# Mutating an antibody Fv against a metal-dependent transcriptional regulator

The target is a metal-dependent transcriptional regulator from Bacillota.

Target sequence: MLHREFAEENYLEAIYILSLEKDEVRNMDLANYLEYKRPTVTRMLKKLENKGLIIYGEDKIIRLTEESKIFCEKMYARHKYLTDAFIRLGID

Starting Fv, numbered sequentially along each chain: VH: EVQLVESGGGVVQPGGSLRLSCVASGFTFSKSGMNWVRQAPGKGLEWVAFVAAGGDKKYYAESVRGRFTISRDDSKNTVFLQMDSLRPEDTAIYYCAKNGGFFLFIPGPGNLGHWGQGTLVTVSS VL: QSALTQPASVSGSPGQSITISCTGTTSDVGRLKGVSWYQQHPGKAPKAIIFDVDNLLSGISNRFSGSKFGNTASLTISGLQAEDEADYYCAANVGRTTLLFGGGTKVTVL

Every structure and outcome here reflects a computational prediction of the interface, not a laboratory measurement.

## The middle of CDR-H3 and the CDR-L1 loop

As long as heavy F105W is included, the binder is predicted to fall far short of the starting design, which serves as the template until a variant improves on it. Heavy F105, in CDR-H3, rests against target E13, C72, M75 and Y76, and its backbone hydrogen-bonds to E13. With tryptophan there, the Fv can no longer be placed reliably on the target. A likely reading is that this pocket accommodates a phenyl ring but not the larger indole. The template keeps F105.

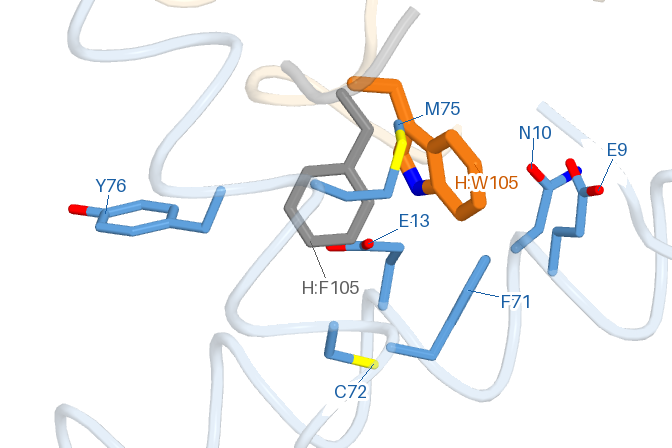
Heavy F105W is shown near target E13, C72, M75 and Y76, with the old side chain in gray, the new one in orange and target residues in blue. Only one of the repeated predictions is pictured each time, with dashes for its possible hydrogen bonds; the text goes by what most predictions agree on, which may be fewer bonds.

Light G34V is computed to be strongly unfavorable for binding. This CDR-L1 glycine only grazes target F6, yet the valine variant has no dependable bound structure. Glycine fits tight spaces and adopts backbone angles that a branched residue resists, and either property could matter here. The mutation is dropped.

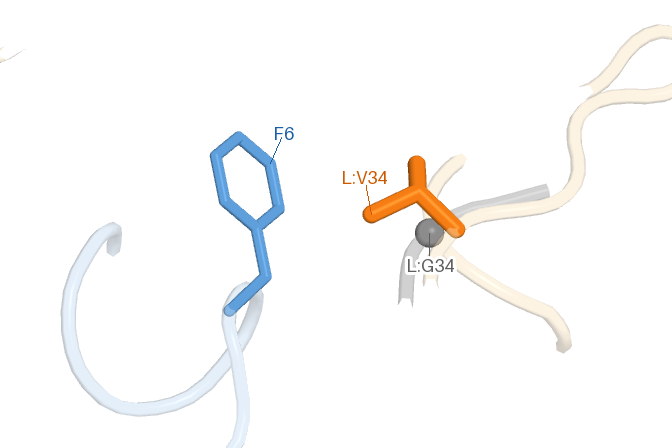
Light G34V is shown beside target F6.

## CDR-L2 and its neighboring loops

With heavy G101E and light N55M together, predicted binding deteriorates sharply relative to the template. Heavy G101 has no consistent contact with the target, whereas light N55 hydrogen-bonds to target Y11 and lies against Y11, Y36 and T40. The variant's placement is too uncertain to reveal new contacts. One mutation adds bulk and negative charge to CDR-H3, and the other removes a polar amide from CDR-L2, so this variant alone cannot assign the blame. Neither is kept.

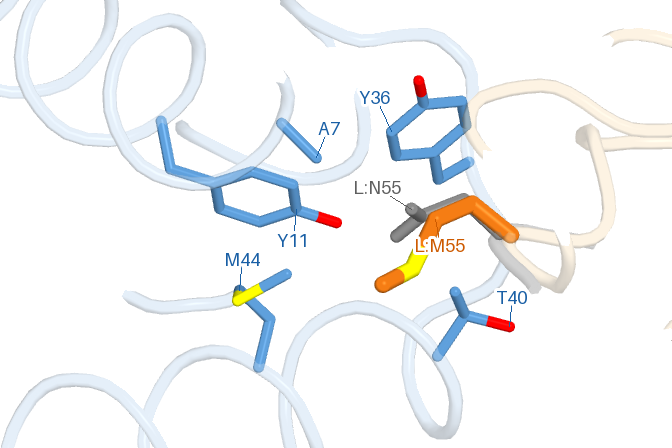
Light N55M is shown among target Y11, Y36, T40 and M44.

The binder bearing light S58Y is expected to perform far worse than the template. Light S58 pairs its backbone with that of target E35, and its hydroxyl also hydrogen-bonds to the E35 backbone. Tyrosine leaves the complex without a well-defined arrangement. Its hydroxyl sits at the far end of a rigid ring and is unlikely to stand in for serine's, so the lost bond and the added bulk are both possible causes. Serine stays.

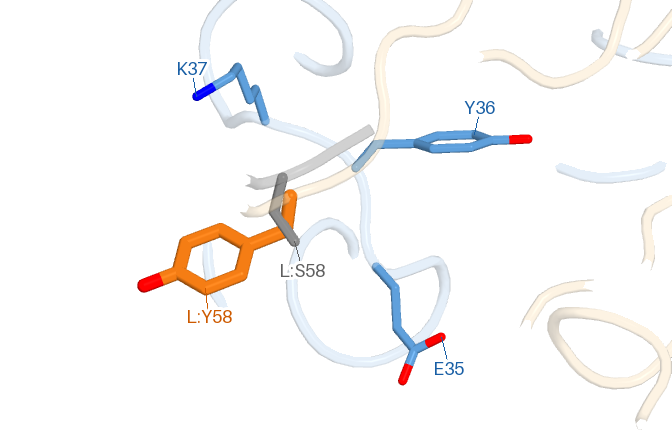
Light S58Y is shown alongside target E35, Y36 and K37.

After light K33L and light S58Y are made together, modelled binding of the target drops steeply. In the template, light K33 leans on target F6 and shares a backbone hydrogen bond with it, while light S58 holds target E35. Again no trustworthy complex emerges. S58Y is already damaging alone, so all we learn about K33L is that it fails to rescue it. The template is unchanged.

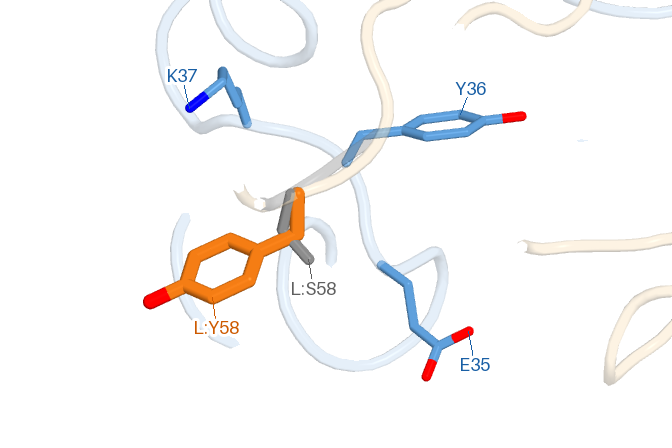
Light S58Y is shown near target E35, Y36 and K37, with the variant superimposed on the earlier design's pose.

## Along the CDR-H3 loop

If heavy G108R is made, binding is predicted to be better. The glycine has no lasting target contact, but arginine reaches far enough to lie against target F6 and hydrogen-bond to target N10. Its hydrocarbon stem suits an aromatic neighbor and its tip donates hydrogen bonds, which plausibly explains the gain. Nearby, heavy F105 picks up contact with target I17, and the heavy L104 backbone gives up its bond to target H79. G108R enters the template.

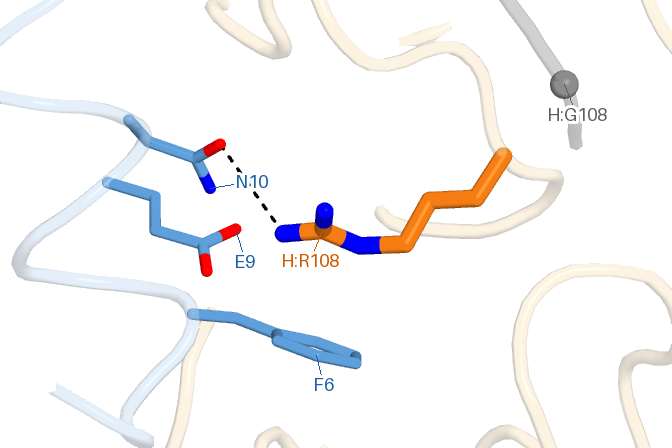
Heavy G108R is shown with target F6, E9 and N10.

With heavy L104S included, the binder is expected to track the new template closely. Leucine now only brushes target H79, and serine instead hydrogen-bonds to target E13. Heavy F103 meanwhile shifts its packing from target E13 to Y76. A new hydrogen bond need not bring a net gain, since its partners must first give up bonds to water. The template retains L104.

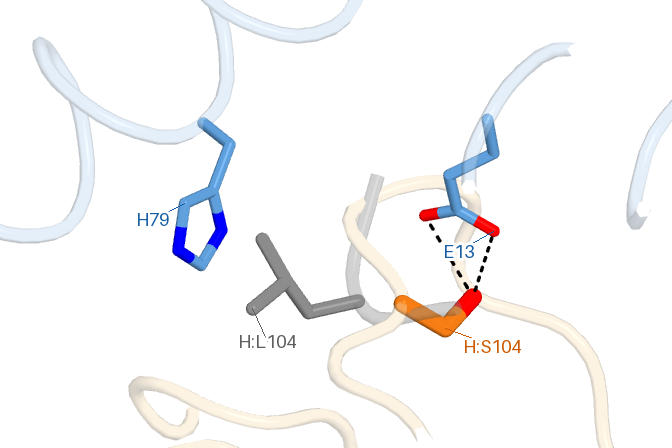
Heavy L104S is shown with target E13 and H79.

Heavy F102P comes out as favorable for predicted binding. Despite its size, the phenylalanine finds no stable partner on the target, while proline settles against target Y33. Heavy I106 also regains contact with target M75, and heavy F103 stops packing against target E13. Proline rings pack well on aromatic side chains and restrict the backbone, so the benefit may come from contact, loop shape or both. F102P is carried forward with G108R.

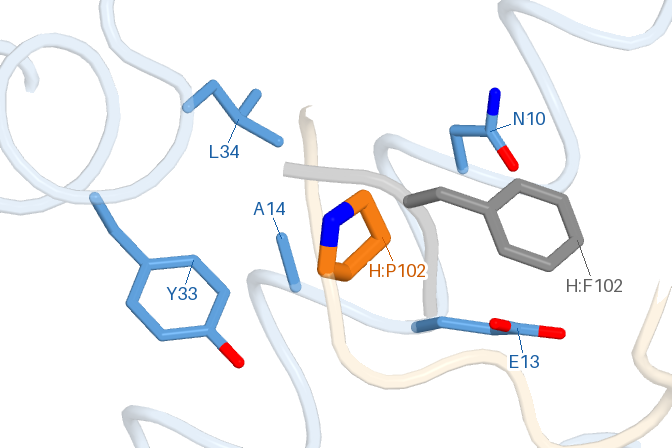
Heavy F102P is shown among target N10, E13, A14, Y33 and L34.

## The CDR-L2 backbone beside the target loop

For light S58L, computed binding stays about level with the template. Leucine preserves the backbone pairing with target E35 but cannot make serine's side-chain bond. Elsewhere, heavy F103 gains contact with target N10, and the heavy L104 backbone bonds to target H79 again. The hydroxyl therefore looks dispensable, which suggests that tyrosine's problem is its large, rigid ring, although the two mutations are tested on different templates. S58L is not adopted.

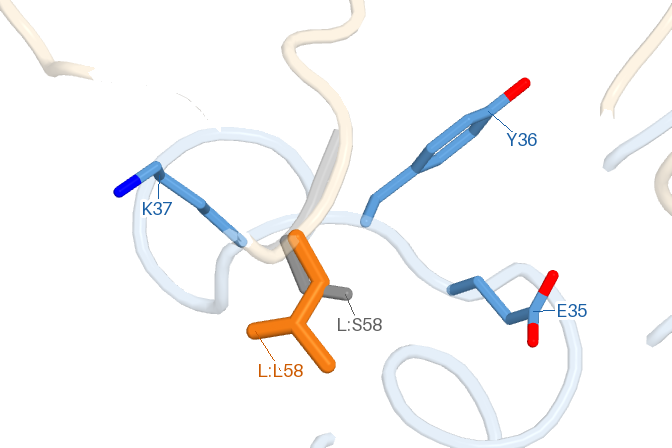
Light S58L is shown alongside target E35, Y36 and K37.

## The flanks and center of CDR-H3

The binder bearing heavy N111G is predicted to underperform the template by a wide margin. The asparagine makes only marginal contact with target N10, and glycine makes none that persists, which hardly explains so large a drop. The losses appear in the light chain: K33 loses its backbone bond to target F6, D52 its packing on F6, and S58 its side-chain bond to target E35, although light R96 gains contact with F6. Heavy N111 may support a loop shape that lets both chains sit properly on the target. It stays in the template.

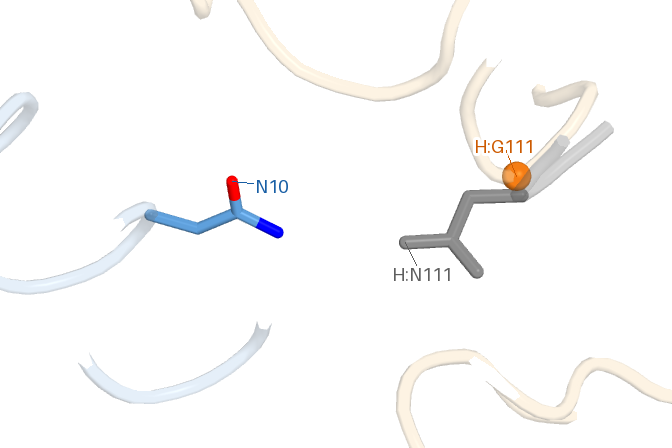
Heavy N111G is shown beside target N10.

After heavy G101A and heavy I106H are made together, modelled binding of the target improves. Alanine's methyl group meets target Y33, where glycine had no regular contact. Histidine keeps isoleucine's packing against target M75 and adds a hydrogen bond to target E9, as suits a ring with flat faces and polar edges. Heavy L104 now rests on target H79, and heavy F105 gains a backbone bond to target R78 while losing contact with target Y16 and I17. Neither mutation can be credited separately, and both join the template.

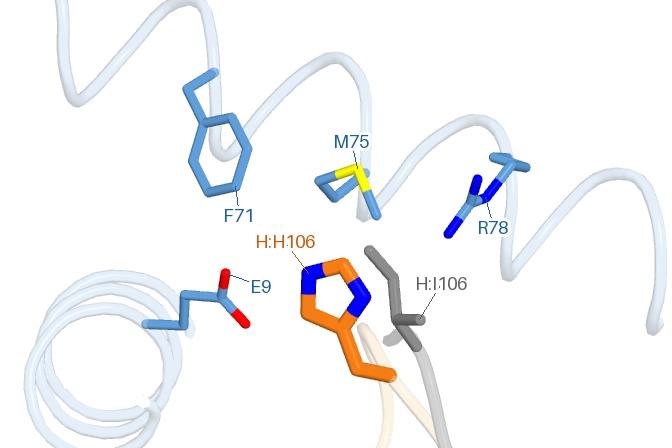
Heavy I106H is shown among target E9, F71, M75 and R78.

## Polar contacts in CDR-L2 and CDR-H3

If light N55M is made alone, predicted binding is comparable to the template's. Methionine keeps the packing against target Y11, Y36 and T40 and extends it to M44. The hydrogen bond to Y11 disappears, as does the one from the light L56 backbone to T40, so added nonpolar contact may offset lost polar contact. This points to heavy G101E as the likelier cause of the earlier pair's failure, though the template has since changed. N55 is retained.

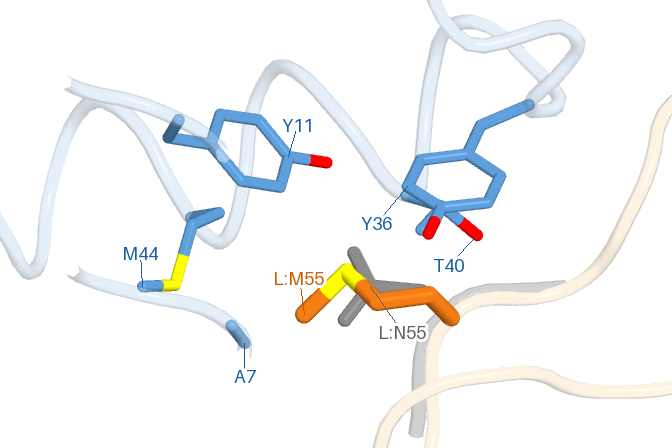
Light N55M is shown with target A7, Y11, Y36, T40 and M44.

With heavy H106N and light L56Y both included, the binder is expected to stay close to the template. Asparagine keeps the bond to target E9 but not the contact with M75. Tyrosine reproduces leucine's packing on target K37 and its backbone bonds to K37 and T40, bonds that need no particular side chain. Light N62 switches from packing on target K37 to hydrogen-bonding with it, while target F6 loses its backbone bond to light K33 and its contact with light D52. Neither mutation is carried forward.

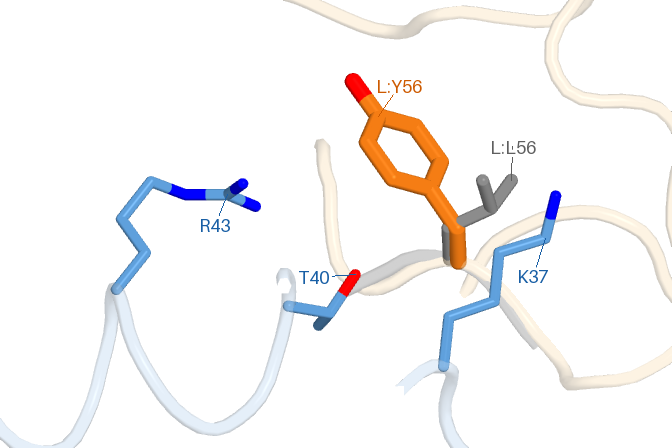
Light L56Y is shown near target K37, T40 and R43.

Heavy H106N on its own has essentially no effect on computed binding. Asparagine again bonds to target E9 and lets go of M75, suggesting that this position's packing on M75 contributes little. The light-chain contacts are undisturbed this time, so their rearrangement in the previous variant probably involves light L56Y. The template keeps H106.

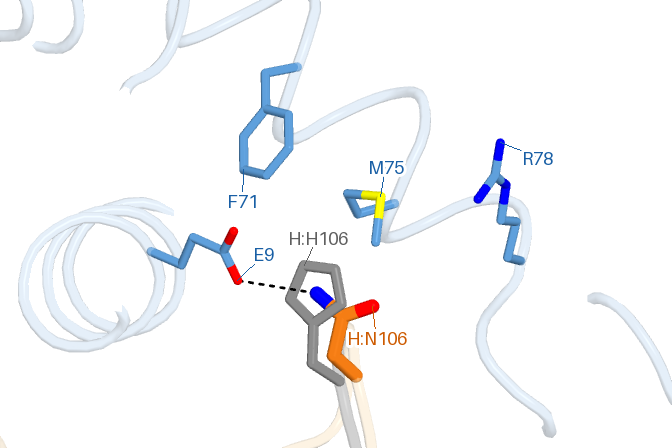
Heavy H106N is shown among target E9, F71, M75 and R78.

With heavy H106G and heavy R108S together, predicted binding deteriorates relative to the template. Heavy H106 bonds to target E9 and touches M75, while heavy R108 lies against target F6 and, in this template, forms a salt bridge with E9. Neither small replacement maintains a target contact, and the heavy F105 backbone loses its bond to target R78. Releasing E9 is a plausible cause, but the two mutations' shares cannot be separated. Both are rejected.

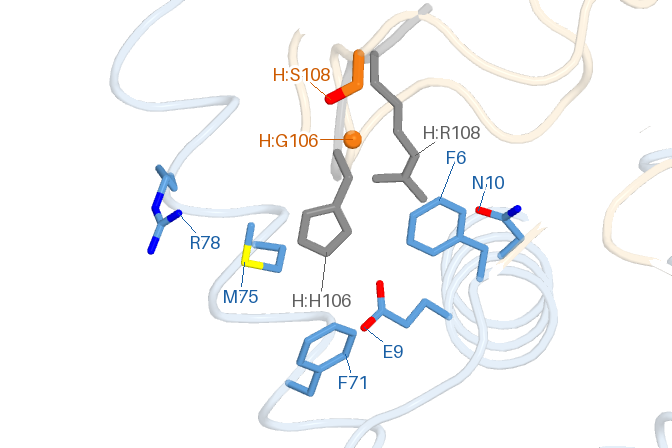
Heavy H106G and heavy R108S are shown with target F6, E9, M75 and R78.

## The whole interface

The best design carries heavy G101A, F102P, I106H and G108R, all in CDR-H3, with the light chain unchanged. It is predicted to bind far better than the starting design, and its interface is modelled with confidence.

Final Fv: VH: EVQLVESGGGVVQPGGSLRLSCVASGFTFSKSGMNWVRQAPGKGLEWVAFVAAGGDKKYYAESVRGRFTISRDDSKNTVFLQMDSLRPEDTAIYYCAKNGAPFLFHPRPGNLGHWGQGTLVTVSS VL: QSALTQPASVSGSPGQSITISCTGTTSDVGRLKGVSWYQQHPGKAPKAIIFDVDNLLSGISNRFSGSKFGNTASLTISGLQAEDEADYYCAANVGRTTLLFGGGTKVTVL

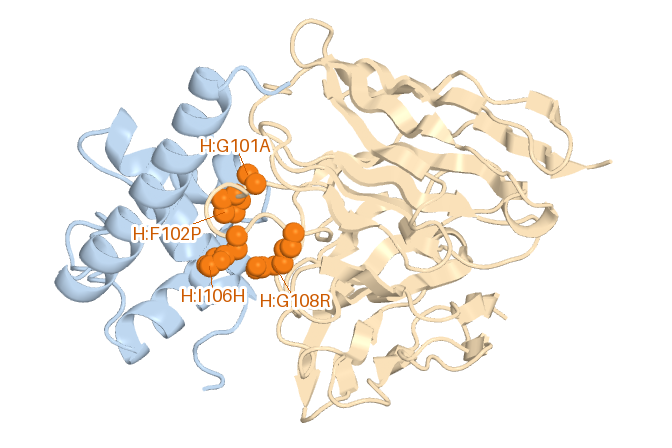
The final complex is shown with the target in pale blue, the binder in pale orange and the side chains that differ from the start as orange spheres.

The predictions favor a CDR-H3 that seats heavy F105 among target E13, C72, M75 and Y76, with the backbone of heavy residues 103 to 105 bonding to E13. Around that anchor, they favor compact residues against target Y33: proline at heavy 102, and alanine at heavy 101, though the latter is tested only alongside I106H. Toward target E9 and F6, they favor a hydrogen-bonding side chain at heavy 106, either histidine or asparagine, and a long, positively charged arginine at heavy 108. Heavy 104 accepts leucine or serine.

The light chain holds target F6 through K33, D52 and N93, and pairs with the backbone of target E35 and K37 through S58 and L56. Methionine at light 55 and leucine at light 58 are tolerated without predicted gain.

The predictions argue against tryptophan at heavy 105, valine at light 34, tyrosine at light 58 and probably glutamate at heavy 101. They also disfavor shrinking heavy 106 and 108 together, or replacing heavy N111 with glycine, however little that asparagine touches the target.